Mutating a nanobody against an MmcQ-like protein

The target was an MmcQ-like protein from Zetaproteobacteria, and the sequence used may represent only one domain of it.

Target sequence: MNFQPNPTIEALVLAKKGAEKSYPFGPDAAVYKVKGKMFALMGSIGINLKCDPDEAIIYRSMFEGVTPAYHMNKEHWNSVTLNCDVPEDLIEKMINDSYQLVVAKLPKKDREHL

The site was mostly helical. Ile58, Tyr59, Met62, Phe63 and Leu90 formed a hydrophobic patch, with acidic Asp52, Asp54 and Glu55 to one side and Asp89, Lys93, Asp97 and Leu101 nearby. The binder was a 118-residue nanobody, numbered here sequentially rather than by an antibody scheme.

Starting nanobody: EVQLQESGGGLVQAGGSLRLSCAASGSLSRYSIIGWYRQAPGKQREVVAVIIGESIPAYVDSVKGRFTISRDNAKNTVYLQMNSLKPEDTAVYYCNVRYRDEPGKQEWGKGTLVTVSS

Predicted starting complex, target first:
Amino acid sequence: MNFQPNPTIEALVLAKKGAEKSYPFGPDAAVYKVKGKMFALMGSIGINLKCDPDEAIIYRSMFEGVTPAYHMNKEHWNSVTLNCDVPEDLIEKMINDSYQLVVAKLPKKDREHL
Amino acid sequence: EVQLQESGGGLVQAGGSLRLSCAASGSLSRYSIIGWYRQAPGKQREVVAVIIGESIPAYVDSVKGRFTISRDNAKNTVYLQMNSLKPEDTAVYYCNVRYRDEPGKQEWGKGTLVTVSS
Repeated sequence: MNFQPNPTIEALVLAKKGAEKSYPFGPDAAVYKVKGKMFALMGSIGINLKCDPDEAIIYRSMFEGVTPAYHMNKEHWNSVTLNCDVPEDLIEKMINDSYQLVVAKLPKKDREHL
Repeated sequence: EVQLQESGGGLVQAGGSLRLSCAASGSLSRYSIIGWYRQAPGKQREVVAVIIGESIPAYVDSVKGRFTISRDNAKNTVYLQMNSLKPEDTAVYYCNVRYRDEPGKQEWGKGTLVTVSS
């Protein structure tokens, strides 16, 4: 089946400065990077986002649609199921937070040229 | 360092209501998550309700539809309106804030006791 990213959520991801989309694992998952570092991965059901480990625990306790990310560091990555119980404004915040966590670990020169 | 002062706890009959307040000594805009936790006798402290960012409320299932969290930025105060209280809501309730710009840093209030009699 042909995968297409959720267009509303993708618009939020691509609005991040320096965001670049690619398909390094094949056509079924879109990967979004800043300066070569992944901050989001979108598949057919949801979006995987980096998260502070303590906040991840809170989100998972409050939302059925937030679970540990499959095939990633579960301590630092959540899977957010789209069209579930996670409101869009929280998904946008989680996208922004994932982006900022990744940007914070970039070399200083890369951070300054965003 | 911020100081957090809870108030509004007390004894109430089942079906009753209480409003908890948490006054912060500084601006609430510094925090990524603000919320209420509770600890019943012999149990671990558990999250009850949070505001994520400026305005996104979330609740554990056991309180959905009964509790409402809100904030007043001008007063640096967070509220928990607790309606339709049940004996199982009996606990010490704690205010908690997590800093936006300092990962892992958080502050706790001293707690306020809520007792719900049957």

Initially, the nanobody covered the patch with Ile33 of CDR1, Val50, Ile52, Ile56 and Ala58 of CDR2, and framework Val47 and Val60. Its Ser32 hydrogen-bonded to target Glu55, and Arg98 of CDR3 formed salt bridges with target Asp52 and Asp54.

Every structure, gain, loss and tie described here was a computational estimate, not a measurement. All mutations were in the nanobody, and each variant was compared with the baseline, the best design up to that point.

1. Tyr59→Lys ranked lower than the starting design. This CDR2 residue of the nanobody only grazed target Met62, and lysine did the same. The contacts did not explain the decline, and the tyrosine stayed.

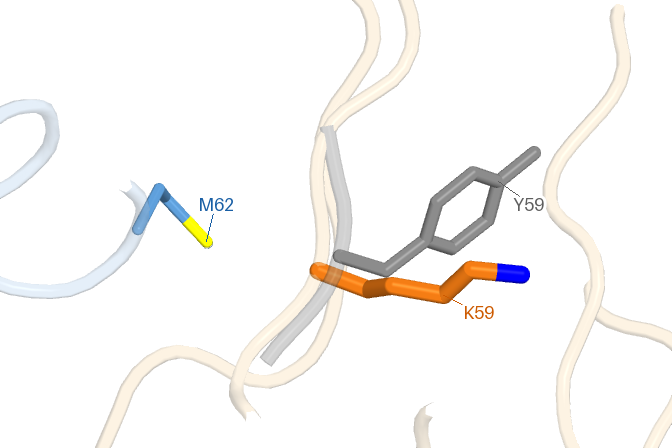
Nanobody Tyr59→Lys beside target Met62, with the old side chain in gray, the new one in orange and target residues in blue. Each close-up shows one of several predicted models, with close polar atoms joined by dashes; the text follows the consensus of the predictions, so the two can differ.

2. With Ser32→Asn + Ile52→Asp, the modelled interface deteriorated sharply. No reliable binding arrangement emerged. Ser32 had hydrogen-bonded to target Glu55, while Ile52 had rested against target Tyr59, Leu90 and Lys93. Burying a carboxylate in that largely nonpolar spot was probably costly, although the two mutations were not separated.

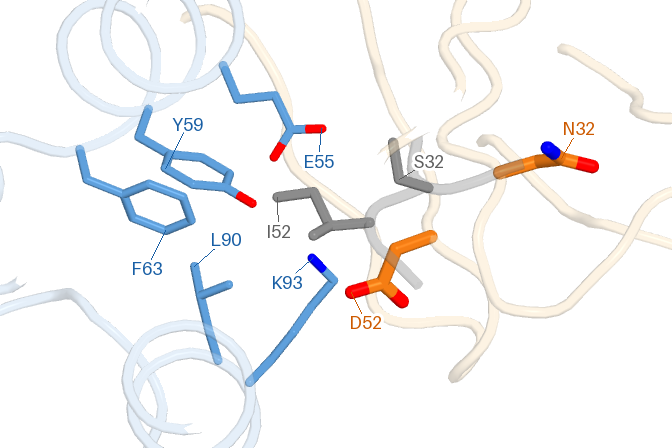
Ser32→Asn + Ile52→Asp, superimposed on the earlier design's pose, with target Glu55, Tyr59, Phe63, Leu90 and Lys93.

3. Gly53→Tyr ranked worse. The CDR2 glycine had scarcely reached target Lys93, whereas the ring lay against it. In CDR3, Arg98 gained contact with target Glu55 and Ile58, and Pro103 with target Leu101, but the Ser32 hydrogen bond disappeared. The added contacts brought no net benefit, perhaps because the rigid ring was awkward to accommodate.

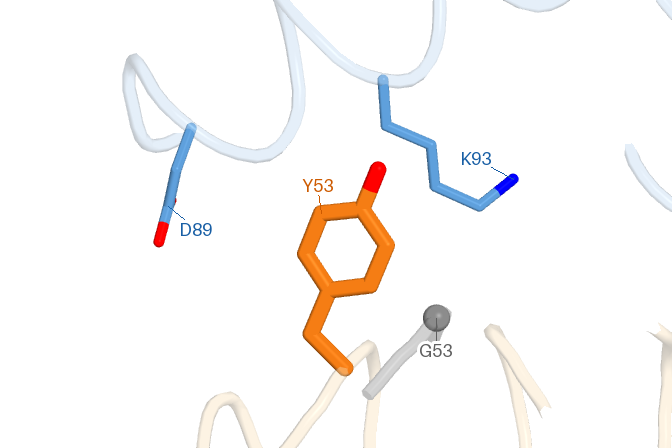
Gly53→Tyr with target Asp89 and Lys93.

4. Predicted affinity was far lower for Ile33→Ala + Ala58→Phe. The complex could not be modelled with confidence. Ile33 had leaned on target Glu55 and Tyr59, and Ala58 had sat against target Met62 and Phe63. Trimming the first might have left a cavity and enlarging the second might have caused crowding, but this variant could not distinguish the two.

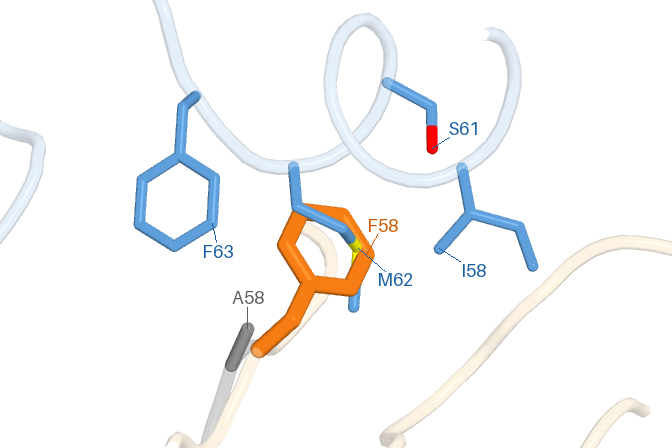
Ala58→Phe near target Ile58, Ser61, Met62 and Phe63, with the variant overlaid on the earlier design's pose.

5. Ile52→Leu ranked below the baseline. Leucine kept target Tyr59 and Leu90 and exchanged Lys93 for Phe63, while nanobody Ile33 lost its contact with target Tyr59. CDR3 gained a Pro103 contact with target Leu101 and a hydrogen bond from the Gly104 backbone to target Asp52. Since the two isomers are similarly hydrophobic, the result suggested that side-chain shape mattered here.

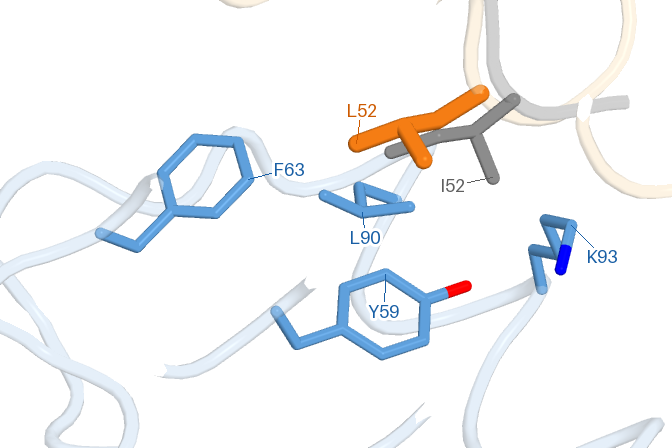
Ile52→Leu among target Tyr59, Phe63, Leu90 and Lys93.

6. Ile52→Trp + Gly104→Pro ranked far lower. The indole retained the isoleucine's partners and extended to target Glu55 and Ile58. However, Ile33 parted from target Tyr59, and Arg98 lost its salt bridge to target Asp52. Proline also gave up the glycine's faint contact with target Asp52 and Asp54. Either a bulky wedge in CDR2 or a stiffer CDR3 could have been responsible.

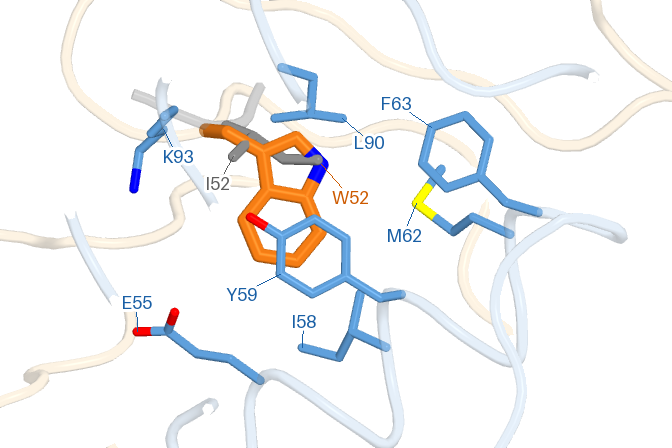
Ile52→Trp with target Glu55, Ile58, Tyr59, Met62, Phe63, Leu90 and Lys93.

7. Tyr59→Met + Pro103→Lys left the ranking essentially unchanged. Methionine, like tyrosine, only brushed target Met62. Where proline had been marginal, Lys103 lay against target Asp52 and formed a salt bridge with Glu55. Arg98, meanwhile, lost its bridge to target Asp52 and its packing against Asp54, and gained contact with Ile58. One ion pair seemingly replaced another, and the starting design remained the baseline.

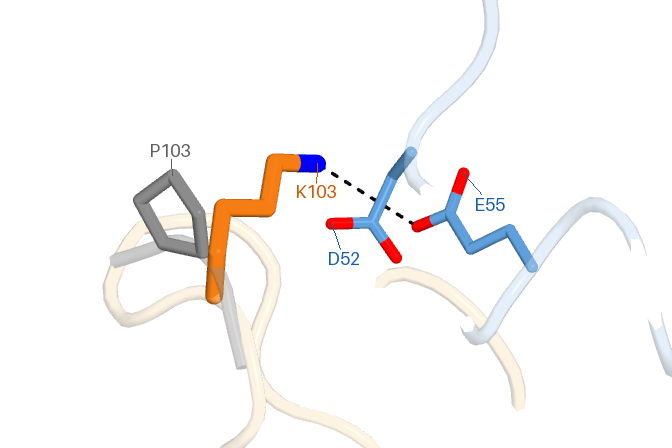
Pro103→Lys beside target Asp52 and Glu55.

8. The modelled interface deteriorated with Gly53→Val + Gly104→Leu. Both side chains made firmer contact than the glycines had, Val53 with target Lys93 and Leu104 with target Asp52. Arg98 picked up target Glu55 as Ser32 lost its hydrogen bond to that residue. Leucine offers a carboxylate little, and either loop may have missed its glycine's flexibility.

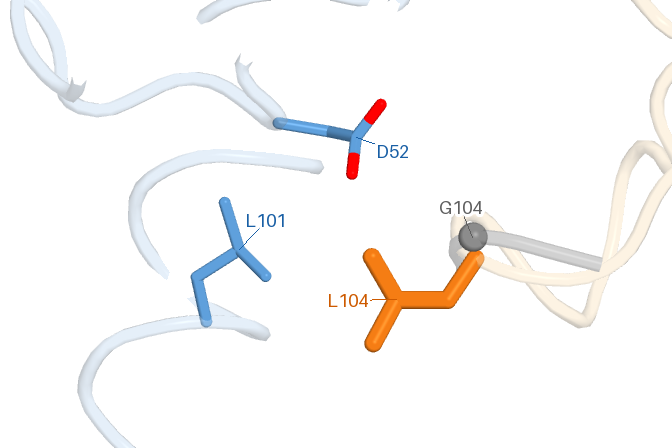
Gly104→Leu near target Asp52 and Leu101, with the old binder superimposed on the new pose.

9. Ile33→Ala on its own ranked far worse. Again there was no dependable model of the complex, so this mutation was sufficient for the kind of collapse seen in variant 4, leaving the effect of Ala58→Phe unknown. A methyl group presumably could not fill the space that isoleucine occupied against target Glu55 and Tyr59.

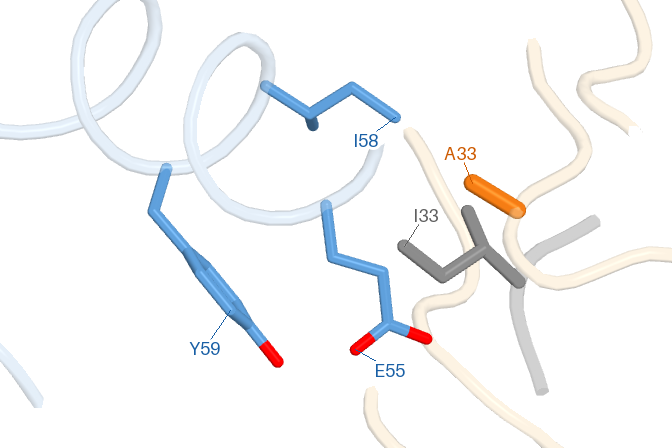
Ile33→Ala with target Glu55, Ile58 and Tyr59.

10. For Tyr59→Trp + Gly104→Ala, predicted affinity was much lower. Tryptophan remained at the fringe of target Met62, and alanine only skimmed target Asp52. Pro103 moved against that aspartate, while Arg98 stopped packing against target Asp54. These modest shifts hardly accounted for so large a drop, which could have arisen from either mutation.

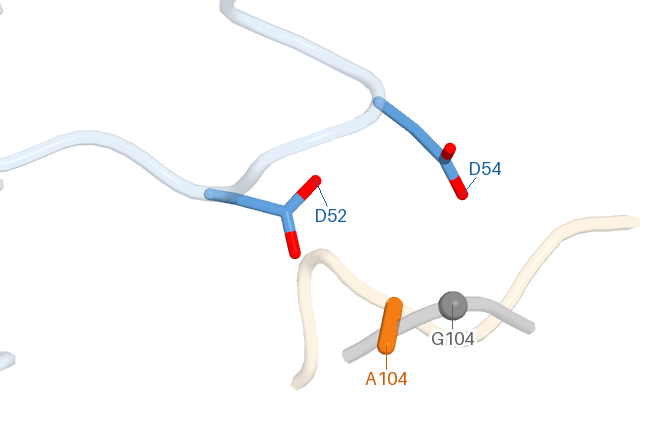
Gly104→Ala beside target Asp52 and Asp54.

11. Pro103→Ile ranked higher and became the new baseline. Proline had hovered at the edge of target Asp52, whereas isoleucine settled against the helix bearing target Asp97, Gln100 and Leu101. Ile52 also gained target Phe63, and Arg98 gained Glu55. The likely benefit was nonpolar packing against Leu101 and the aliphatic parts of its neighbors. The Ser32 hydrogen bond was lost here too, so it was apparently dispensable.

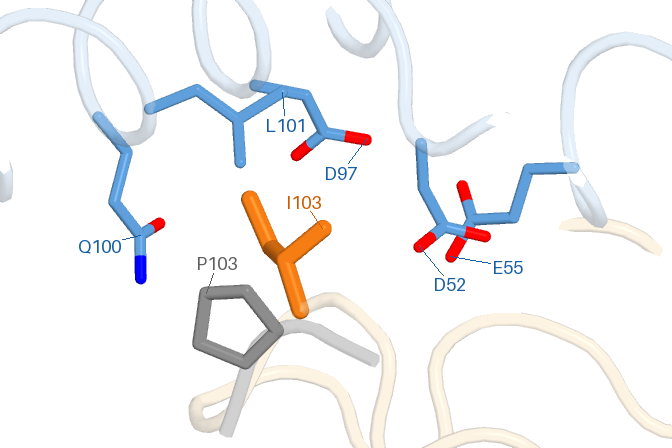
Pro103→Ile with target Asp52, Glu55, Asp97, Gln100 and Leu101, the old binder overlaid on the new pose.

12. Tyr59→Trp + Arg98→Asn ranked far below the new baseline. Arginine had bridged to target Asp52 and lain along Asp54, Glu55 and Ile58, but the short, neutral asparagine kept only Glu55. Ile52 lost target Phe63 and Ile103 lost target Asp97, despite hydrogen bonds from Ser32 to target Glu55 and from the Gly104 backbone to target Asp52. Removing a positive charge from the acidic cluster was a plausible cause, though Trp59, still just grazing target Met62, had also featured in variant 10.

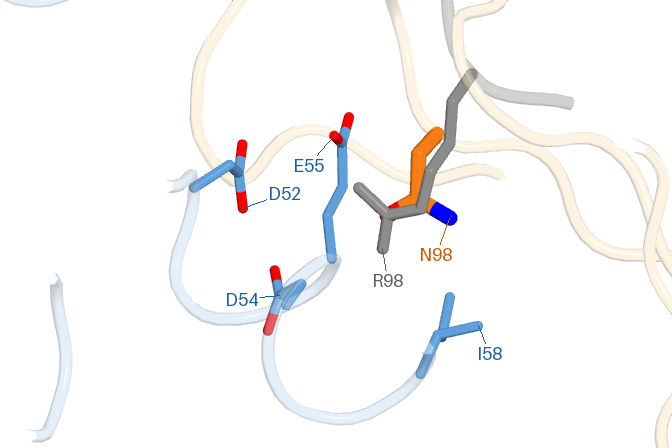
Arg98→Asn facing target Asp52, Asp54, Glu55 and Ile58.

13. Gly104→Phe made the modelled interface deteriorate severely. Glycine had lightly touched target Asp52 and Glu55. The ring pressed against Asp52, and neighboring Ile103 lost target Asp97. Together with the earlier variants at position 104, this single mutation suggested that CDR3 needed glycine's small size or backbone freedom.

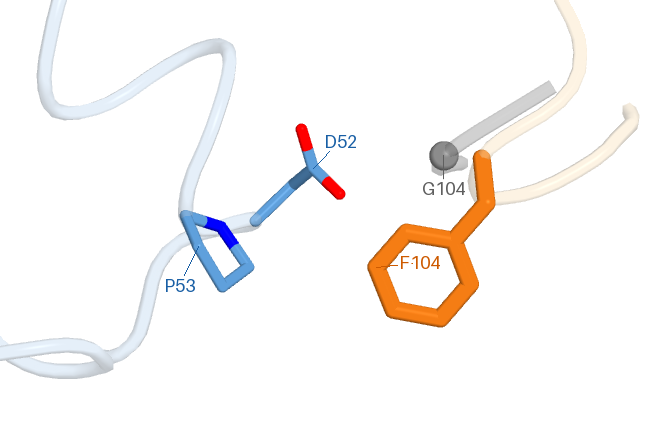
Gly104→Phe next to target Asp52 and Pro53.

14. Predicted affinity was higher with Glu102→Asp + Gln106→Lys, and both CDR3 mutations were carried forward. Neither acid at position 102 made lasting contact with the target. Gln106 had scarcely reached target Asp54, but lysine formed a salt bridge with it. That ion pair was the more obvious explanation, although an indirect contribution from Asp102 could not be excluded.

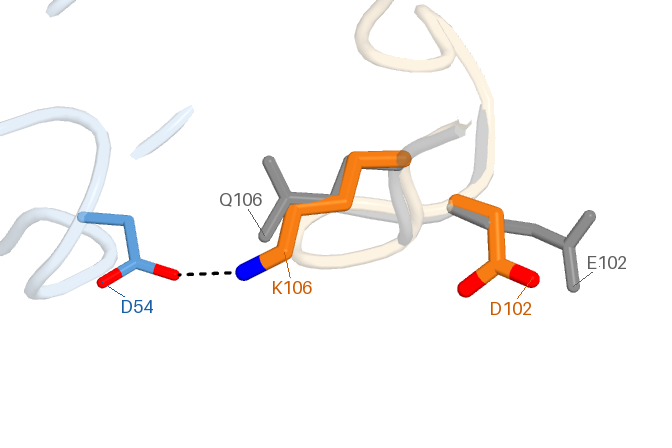
Glu102→Asp + Gln106→Lys with target Asp54.

15. Ser32→Gly + Gly104→Ile ranked much worse. Position 32 only brushed target Lys93 before and after, and position 104 traded glancing contacts with target Asp52 and Glu55 for one with Leu101. The contacts explained little. The result fitted a preference for Gly104, but a loosened CDR1 might also have contributed.

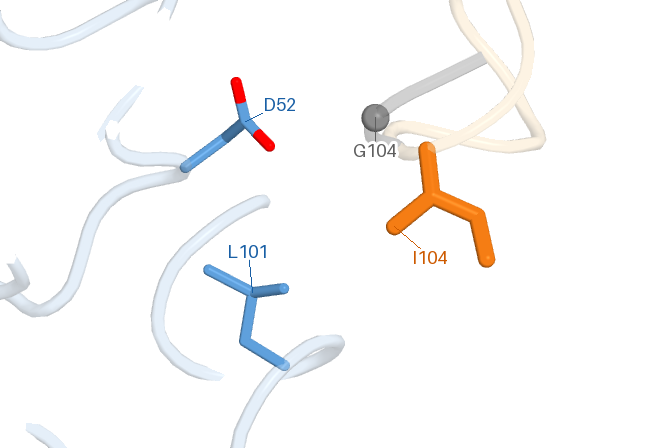
Gly104→Ile near target Asp52 and Leu101.

16. Ile52→Pro gave a far lower predicted affinity. Proline kept target Tyr59, Leu90 and Lys93 but lost Phe63, and the surrounding loop contacts changed. Ile56 left target Asp89 and Leu90, while Ser55 hydrogen-bonded to the former and touched the latter. Ser32 gained a hydrogen bond to target Lys93, and Ile103 lost target Asp97. Proline probably distorted CDR2, and the new polar contacts did not compensate.

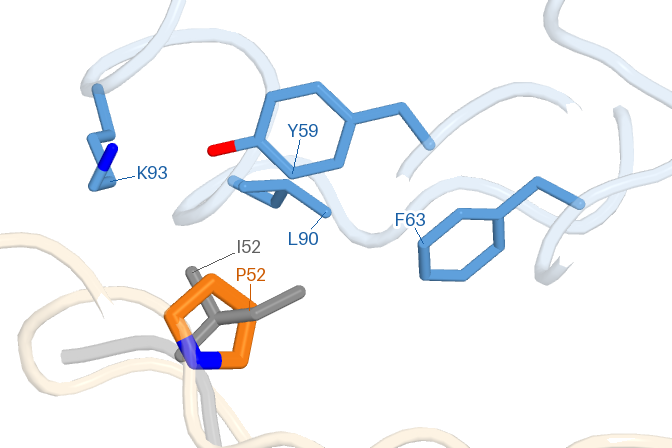
Ile52→Pro among target Tyr59, Phe63, Leu90 and Lys93.

17. The reversion Ile103→Pro ranked far lower. Packing against target Asp97 and Leu101 gave way to a faint contact with Asp52. Arg98 swapped its salt bridges with target Asp52 and Glu55 for one with Asp54 and touched Ile58, while Ser32 regained its hydrogen bond to target Glu55. This supported the value of Ile103, which may also have helped to position the arginine.

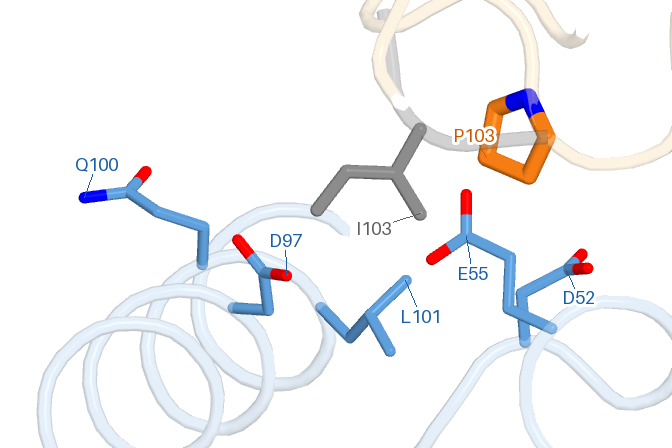
Ile103→Pro with target Asp52, Glu55, Asp97, Gln100 and Leu101.

18. The modelled interface improved with Gly53→Leu + Pro57→Arg, and both were retained. Neither original CDR2 residue had held a steady contact. Leu53 lay against target Lys93, Arg57 made no persistent contact, and Ile56 gained target Pro87. Tyrosine and valine at position 53 had also reached Lys93 in variants that ranked worse, so that contact alone was no explanation. Leucine's shape, the removal of Pro57 or the changed background might have made the difference.

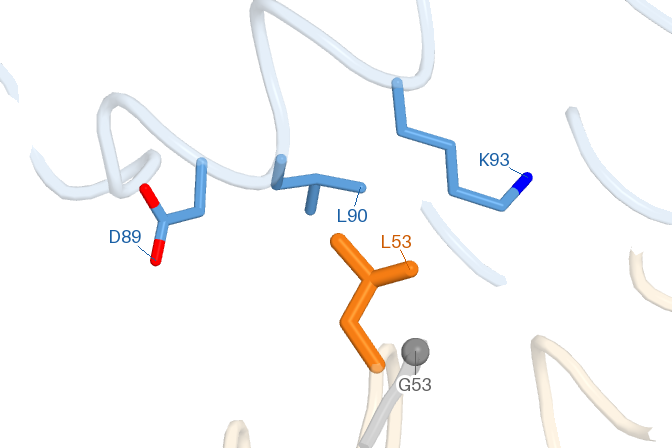
Gly53→Leu with target Asp89, Leu90 and Lys93.

The best design overall was variant 18, carrying Gly53→Leu + Pro57→Arg + Glu102→Asp + Pro103→Ile + Gln106→Lys. It ranked far higher than the start, with a confidently predicted interface.

Final nanobody: EVQLQESGGGLVQAGGSLRLSCAASGSLSRYSIIGWYRQAPGKQREVVAVIILESIRAYVDSVKGRFTISRDNAKNTVYLQMNSLKPEDTAVYYCNVRYRDDIGKKEWGKGTLVTVSS

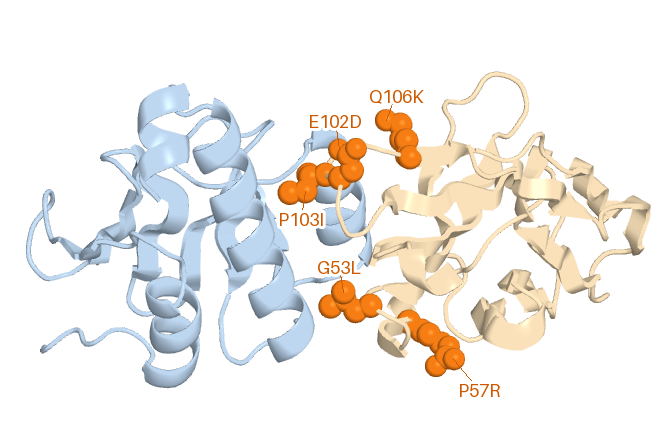
The final complex, with the target in pale blue, the nanobody in pale orange and side chains that differ from the start as orange spheres.

Overall, the predictions favored compact aliphatic side chains over the target's hydrophobic patch. Nanobody Ile33 and Ile52 had the clearest support, with Val47, Val50, Ala58 and Val60 covering target Met62 and its neighbors, and Ile56 meeting target Pro87 and Leu90. They also favored Ile103 against target Asp97 and Leu101. With less certainty, since these changes came in pairs, they favored long basic side chains toward the acidic cluster (Arg98 for target Asp52 and Glu55, Lys106 for Asp54) and Leu53 alongside Arg57. They disfavored trimming Ile33, replacing Ile52 even with leucine, restoring Pro103 and putting lysine at nanobody position 59. Every variant that replaced Gly104 or introduced Trp59 also ranked lower, and extra contacts alone were no guarantee of higher predicted affinity.